The target is preprotein translocase subunit SecA from Bacteroidota.

Target sequence: MLENSCYCCSGKAFEICCQPFLRGNRTPLIPEELMRSRYTAYVLANVDYLLETTLPSKRELYSRREIERWAKNSHWQKLEIIETEENIVMFKAYYRDKKLRPFVHYERSVFEQQEGKWYYADGTIIE

Starting nanobody, numbered sequentially: QVQLQESGGGLVQAGGSLRLSCAASGGTGRIVVMAWFRQAPGKAREFAAGINIVTDKTDYEDSVKGRFTISRDNAKNTMYLQMNSLKPEDTAVYYCAAALKFPSDLEDTKDEADYWGKGTQVTVSS

Computed backbone of the complex, before any changes:
């Protein structure tokens, strides 16, 4: 495994893929970029970034502690972008729990743009 | 695979200053937190200062606030601890720590650090 490869499985180096978004040096220009950076934030347990990139009106629906627990208790393995269409991203996140049992989180995510910035708005679990 | 190397320790008179360095090498692009801990003789290793590599937010143990300043040079992958107005009670081995995932608070880096340096001795004489 290349140590510099981005966690989001884009094939790019972390330094030119998700890191600029996480540092705030760049703003995601399309929903897929935001989704990839949010997946990387889960891998790194960067709860602040996850909340900051969630649609402001919906942030109170999420518990910081629950997000942190899931991020830290999961052994994240791979992100696979299945389909992108306008403001929708369908993806699979592969992970293992603390007992190393495999899971697939398959989600249809809806993103919204406010004041020129993309936010995660909603998600529907598929299957 | 990350290696941390501390330097800048030594003997200094009370009221003096020292600047510690922690150079990180190897696969350092995934480090998200760096921190300094210190261990005085007969005591547990305790948090002194920490820095969030992504946001540059810092935190300090109460007894060093206003006297110690943590900073970093992103281009050199090096963290610094500027220690001013040193007191005999600052005598300790100072350790650099790094984490690949964010702790809840920077002080929690002690329990969640993935890498530690070997330490550098700071001795403050009266």
């Amino acid at each position: 495994m290349l140590e510099n490869s981005c966690y989001c499985c884009s094939g790019k180096a972390f330094e030119i893929c998700c890191q600029p978004f996480l540092r705030g040096n760049r703003t995601p220009l399309i929903p897929e970029e935001l989704m990839r950076s949010r997946y990387t934030a889960y891998v790194l347990a960067n709860v602040d970034y996850l909340l900051e990139t969630t649609l402001p009106s919906k942030r109170e629906l999420y518990s910081r502690r629950e997000i942190e627990r899931w991020a830290k208790n999961s052994h994240w393995q791979k992100l696979e972008i299945i389909e992108t269409e306008e403001n929708i991203v369908m993806f699979k996140a592969y992970y293992r729990d603390k007992k190393l049992r495999p899971f697939v989180h398959y989600e249809r995510s809806v993103f919204e743009q406010q004041e020129g910035k993309w936010y995660y708005a909603d998600g529907t679990i598929i299957e | 695979q990350v290696q941390l190397q501390e330097s800048g320790g030594g003997l200094v008179q009370a009221g003096g200053s020292l600047r510690l360095s922690c150079a990180a090498s190897g696969g350092t692009g995934r480090i998200v937190v760096m921190a300094w801990f210190r261990q005085a003789p007969g005591k547990a290793r305790e948090f002194a200062a920490g820095i969030n590599i992504v946001t540059d937010k810092t935190d300090y143990e109460d007894s060093v606030k206003g006297r110690f300043t943590i900073s970093r040079d992103n281009a050199k992958n090096t963290m610094y601890l500027q220690m001013n107005s040193l007191k005999p009670e600052d005598t300790a081995v100072y350790y650099c720590a790094a984490a690949l995932k964010f702790p809840s608070d920077l002080e929690d880096t002690k329990d969640e650090a993935d890498y530690w340096g070997k330490g550098t001795q700071v001795t403050v004489s009266s």

All structures and binding outcomes here are computed predictions, not measurements.

When V54T/S104G is introduced into the starting nanobody, the initial template, predicted binding declines. In the template, V54 in CDR2 rests against target L22, and S104 in CDR3 hydrogen-bonds to target E68. Threonine adds polarity to a hydrophobic contact and glycine removes the bonding hydroxyl. Either could hurt, but the candidate cannot be placed reliably on the target.

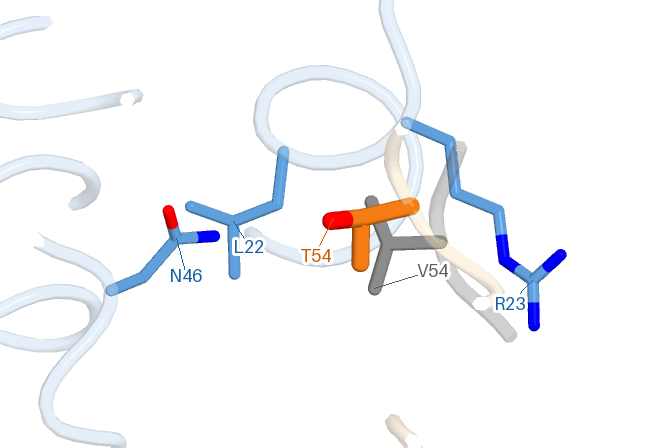
V54T near target L22, R23 and N46, with the old side chain gray, the new one orange and target residues blue. Here and below, any dashes link polar atoms that lie close in one sampled model; the discussion ignores those that don't recur across predictions.

With V54A/F102V installed, the nanobody is expected to be an inferior binder. Its CDR3 residue F102 lies against target L44, A45 and N46, while its backbone hydrogen-bonds to target L44 and K72. Both substitutions shrink hydrophobic side chains, which may cost packing, though the new arrangement is uncertain.

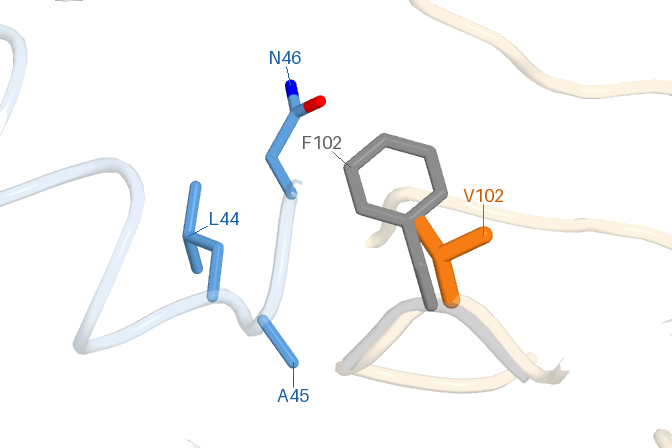
F102V, overlaid on the template's pose, with target L44, A45 and N46.

The V54G/F102Y candidate is predicted to bind less tightly than the template. Glycine removes the side chain that meets target L22, and tyrosine adds a hydroxyl to the ring beside target L44. No dependable complex emerges, and the two effects cannot be separated.

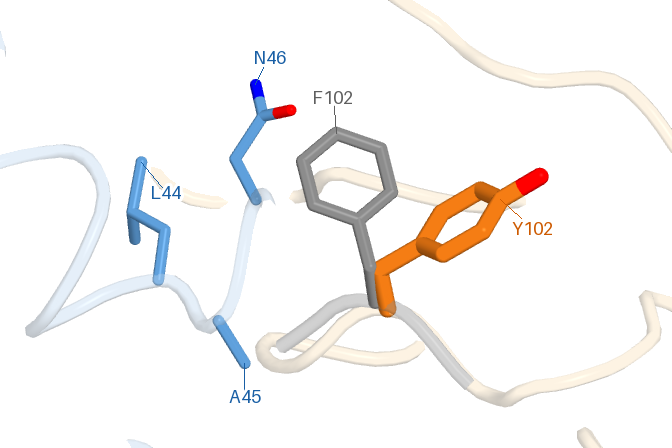
F102Y, overlaid on the template's pose, with target L44, A45 and N46.

The V54E/E112K form performs worse than the template in the prediction. It puts a charge beside hydrophobic target L22 and reverses the charge of CDR3 residue E112, the salt-bridge partner of target K72. Both look unfavorable, but the new contacts are unresolved.

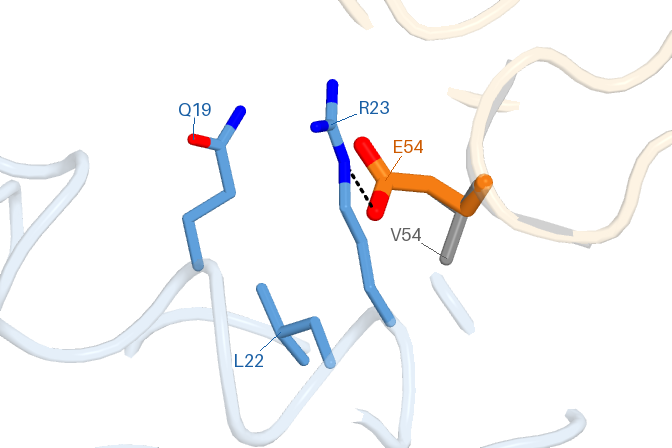
V54E with target Q19, L22 and R23.

V32T/F102S is classed as reducing predicted affinity. Binder V32, in CDR1, and F102 both touch target L44, so small polar replacements plausibly leave that leucine poorly covered. The candidate has no trustworthy placement to confirm this.

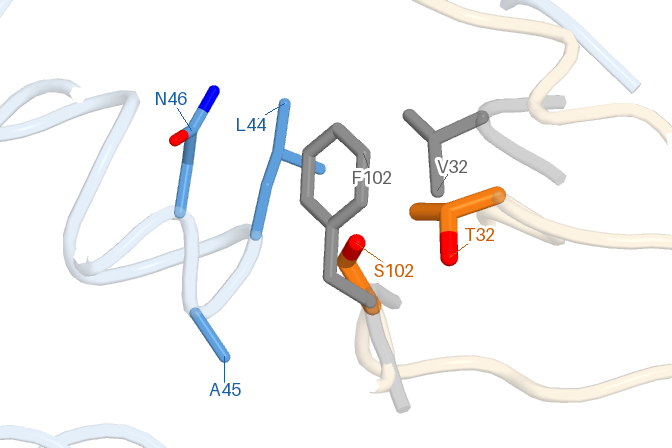
V32T/F102S with target L44, A45 and N46.

For S104R/E112Q, the takeaway is that modelled binding deteriorates. Arginine could in principle pair with target E68 but is much longer than the serine it replaces, and glutamine gives up the charge that attracts target K72. Where either settles is unclear.

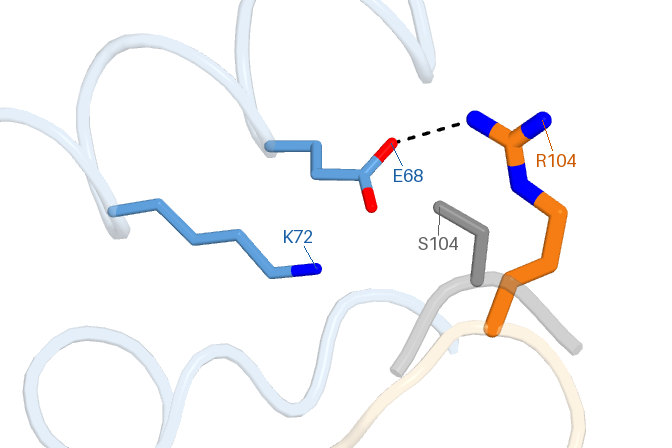
S104R with target E68 and K72.

When V54L/F102S enters the template, predicted binding declines. Leucine keeps a hydrophobic group available for target L22, whereas serine removes the ring lying along target L44 to N46. Without a reliable complex or separate substitutions, neither takes the blame alone.

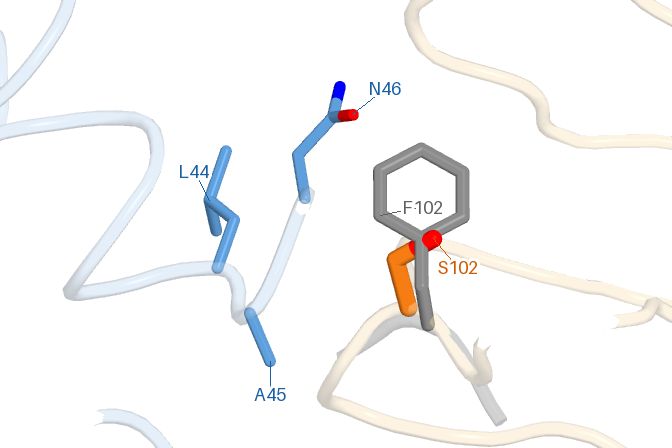
F102S with target L44, A45 and N46.

With R30M installed, the nanobody is predicted to be a far superior binder. In CDR1, R30 hydrogen-bonds to the backbone of target S5 and leans on target Y7. Methionine loses that bond but reaches both Y7 and F14 of the target, aromatic rings that may suit its flexible, nonpolar chain in this pose. Binder M34, I53 and N77 also gain contact with target M1. This candidate becomes the template.

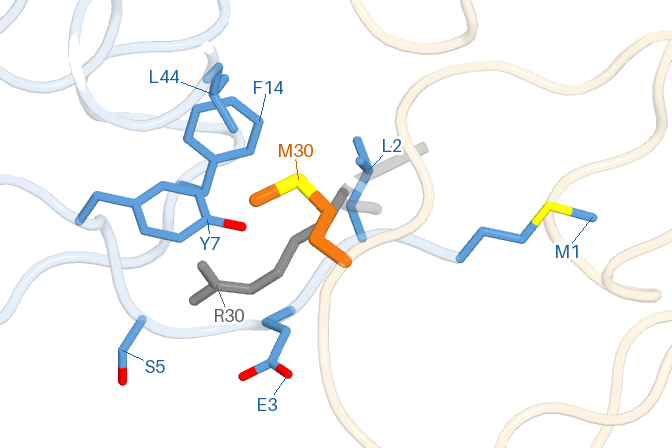
R30M with target M1, L2, E3, S5, Y7, F14 and L44.

The M30A/K101R candidate is computed to bind far less tightly than the new template. Alanine is probably too short to span target Y7 and F14. In CDR3, K101 hydrogen-bonds to the backbone of target V43 and A71 and touches target A45; arginine keeps the charge but changes the geometry. No credible pose shows which substitution matters.

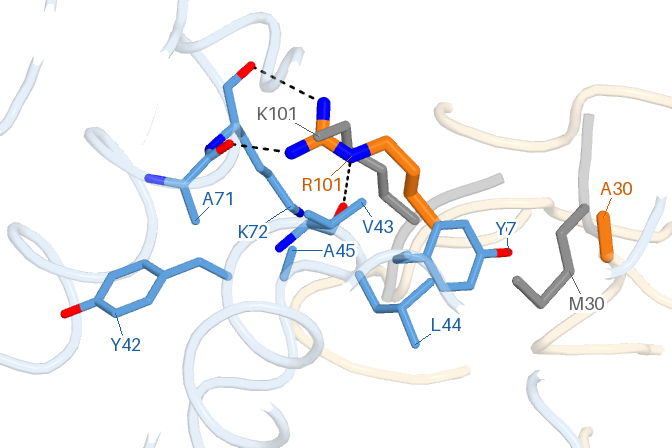
M30A/K101R with target Y7, Y42, V43, L44, A45, A71 and K72.

The L100N/F102Y form is predicted to perform far worse than the template. Binder L100, in CDR3, only grazes target L44, while F102 sits against it. Both substitutions add polarity near this leucine, a possible cause that the uncertain structure cannot confirm.

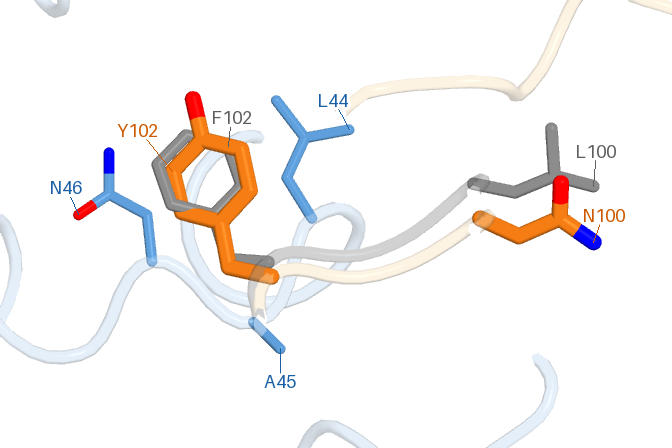
L100N/F102Y with target L44, A45 and N46.

T55L/L100I is classed as greatly enhancing predicted affinity. In CDR2, T55 only brushes target L22, R23 and N46, whereas leucine settles onto L22 in a hydrophobic pairing. Binder I100 makes no lasting target contact. Elsewhere, binder K101 gains packing against target K72, while binder M34 and I53 leave target M1 and binder V54 leaves target L22. The leucine pairing is a plausible explanation, but I100 could contribute by shaping CDR3. Both substitutions pass into the template.

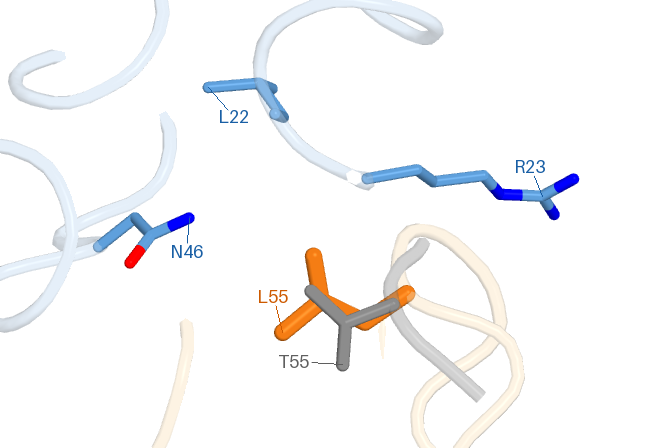
T55L with target L22, R23 and N46.

The takeaway for F102Y alone is that predicted binding deteriorates sharply. Tyrosine retains the packing along target L44 to N46 and the backbone hydrogen bonds. Binder I53 loses its backbone bond to target R23, while binder G29, V32 and L55 gain contacts with target Y7, L44 and R23, respectively. These shifts do not explain so large a drop; the added hydroxyl may simply be poorly accommodated.

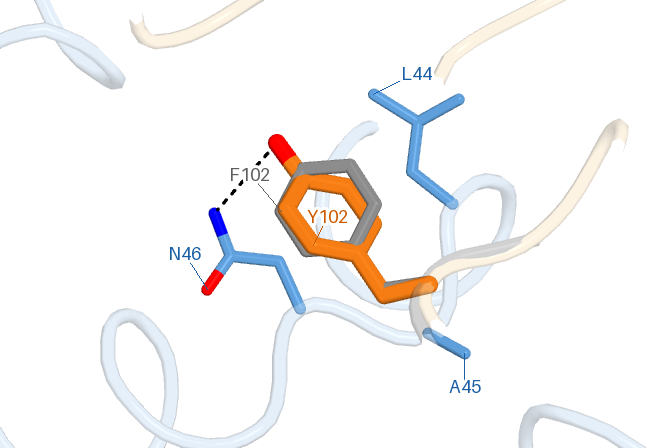
F102Y with target L44, A45 and N46.

When K101R is introduced by itself, predicted binding holds steady. Lysine bonds to the target backbone at V43 and A71, and arginine does so at A71, K72 and S74, still lying against target L44 and K72. Binder E112 also ends up near the like-charged target E68. The exchange appears roughly even, and the template is unchanged. This tolerance hints that alanine caused the M30A/K101R loss, although that template was different.

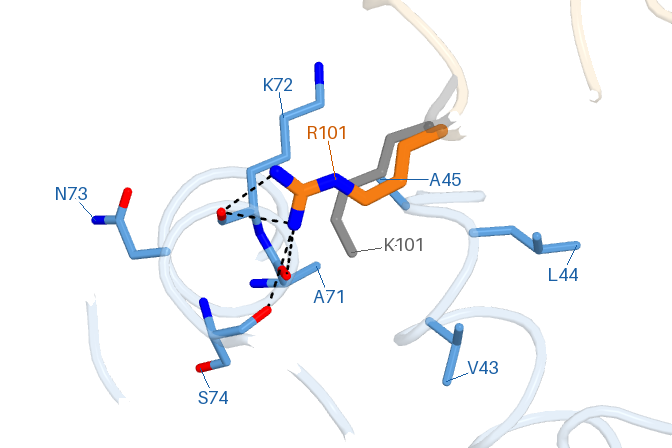
K101R with target V43, L44, A45, A71, K72, N73 and S74.

With G29L/F102L installed, the nanobody is expected to be a far inferior binder. In CDR1, position 29 merely trades a glancing contact with target Y7 for one with target L2. Binder L102 keeps the backbone bond to target L44 and contact with N46, but loses the packing on target L44 and A45 and the bond to K72. That suggests the flat ring matters, though G29L may share the blame.

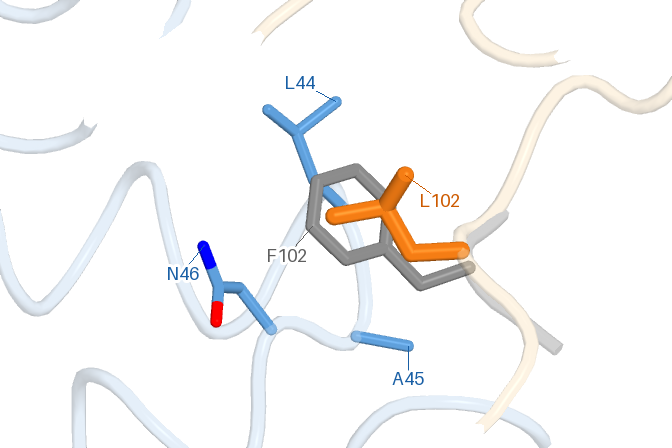
F102L with target L44, A45 and N46.

The I53L/L55I candidate is modelled to bind about as tightly as the template. In CDR2, position 53 exchanges a backbone bond to target R23 for contact with target L2, and I55 reaches target R23 as well as L22. Binder D56 gains a salt bridge to target R23, V54 returns to target L22, and G29 bonds to the backbone of target E3. The added contacts bring no clear benefit, so the template stays.

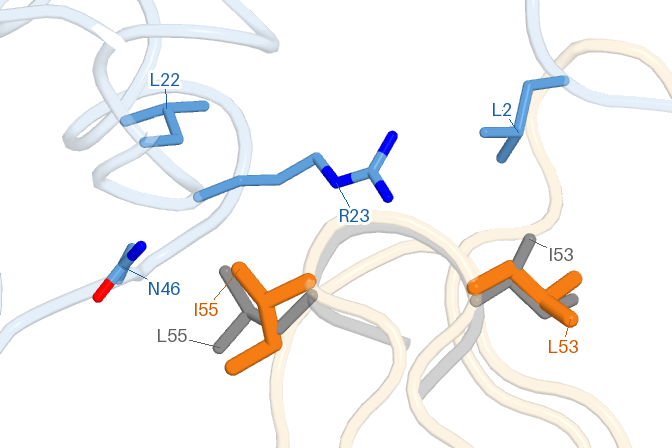
I53L/L55I with target L2, L22, R23 and N46.

The M30R/K101R form is predicted to perform better than the template, and replaces it. By now binder M30 only skims target Y7, as does the restored arginine. Binder R101 lies against target L44 and K72 and bonds to the K72 backbone instead of V43 and A71, while binder E112 again approaches target E68. Because K101R alone is neutral, the gain seems to come from M30R or the combination, but the contacts do not explain it.

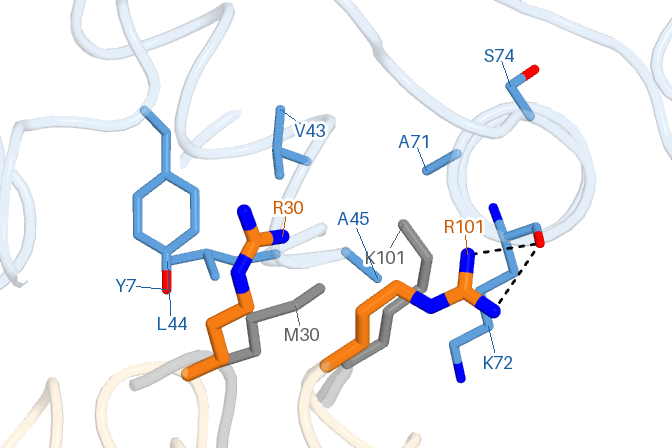
M30R/K101R with target Y7, V43, L44, A45, A71, K72 and S74.

The best design overall carries T55L/L100I/K101R, with position 30 back to arginine. Its interface is confidently modelled, and it is predicted to bind far better than the starting nanobody.

Final sequence: QVQLQESGGGLVQAGGSLRLSCAASGGTGRIVVMAWFRQAPGKAREFAAGINIVLDKTDYEDSVKGRFTISRDNAKNTMYLQMNSLKPEDTAVYYCAAAIRFPSDLEDTKDEADYWGKGTQVTVSS

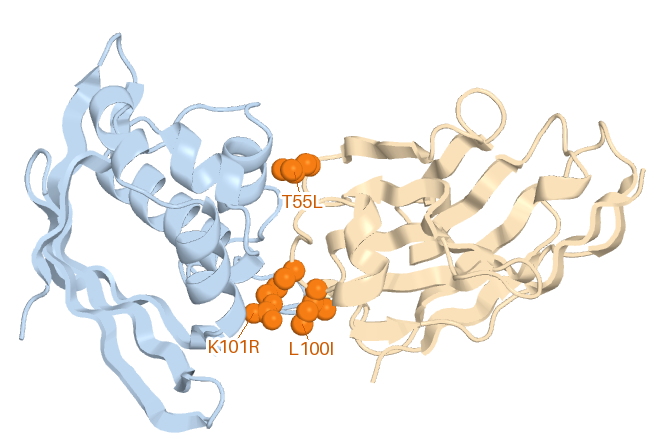
The final complex, with the target pale blue, the binder pale orange and the T55L/L100I/K101R side chains as orange spheres.

The predictions favor a binder whose CDR3 presents phenylalanine at 102 to target L44, A45 and N46, beside a long, positive side chain at 101 that bonds to the target backbone. They support keeping binder S104 opposite target E68 and binder E112 opposite target K72, although neither is changed alone. In CDR2 they favor hydrophobic side chains: L55 on target L22, and V54 on target F14 and L44, with the loop's backbone bonding to target Q19 and R23. Whether binder position 30 does better with methionine or arginine depends on the surrounding sequence. The clearest thing to avoid is tyrosine at 102. Paired substitutions also caution against smaller residues at 102, alanine at 30, small or polar residues at 54, and loss of the negative charge at 112.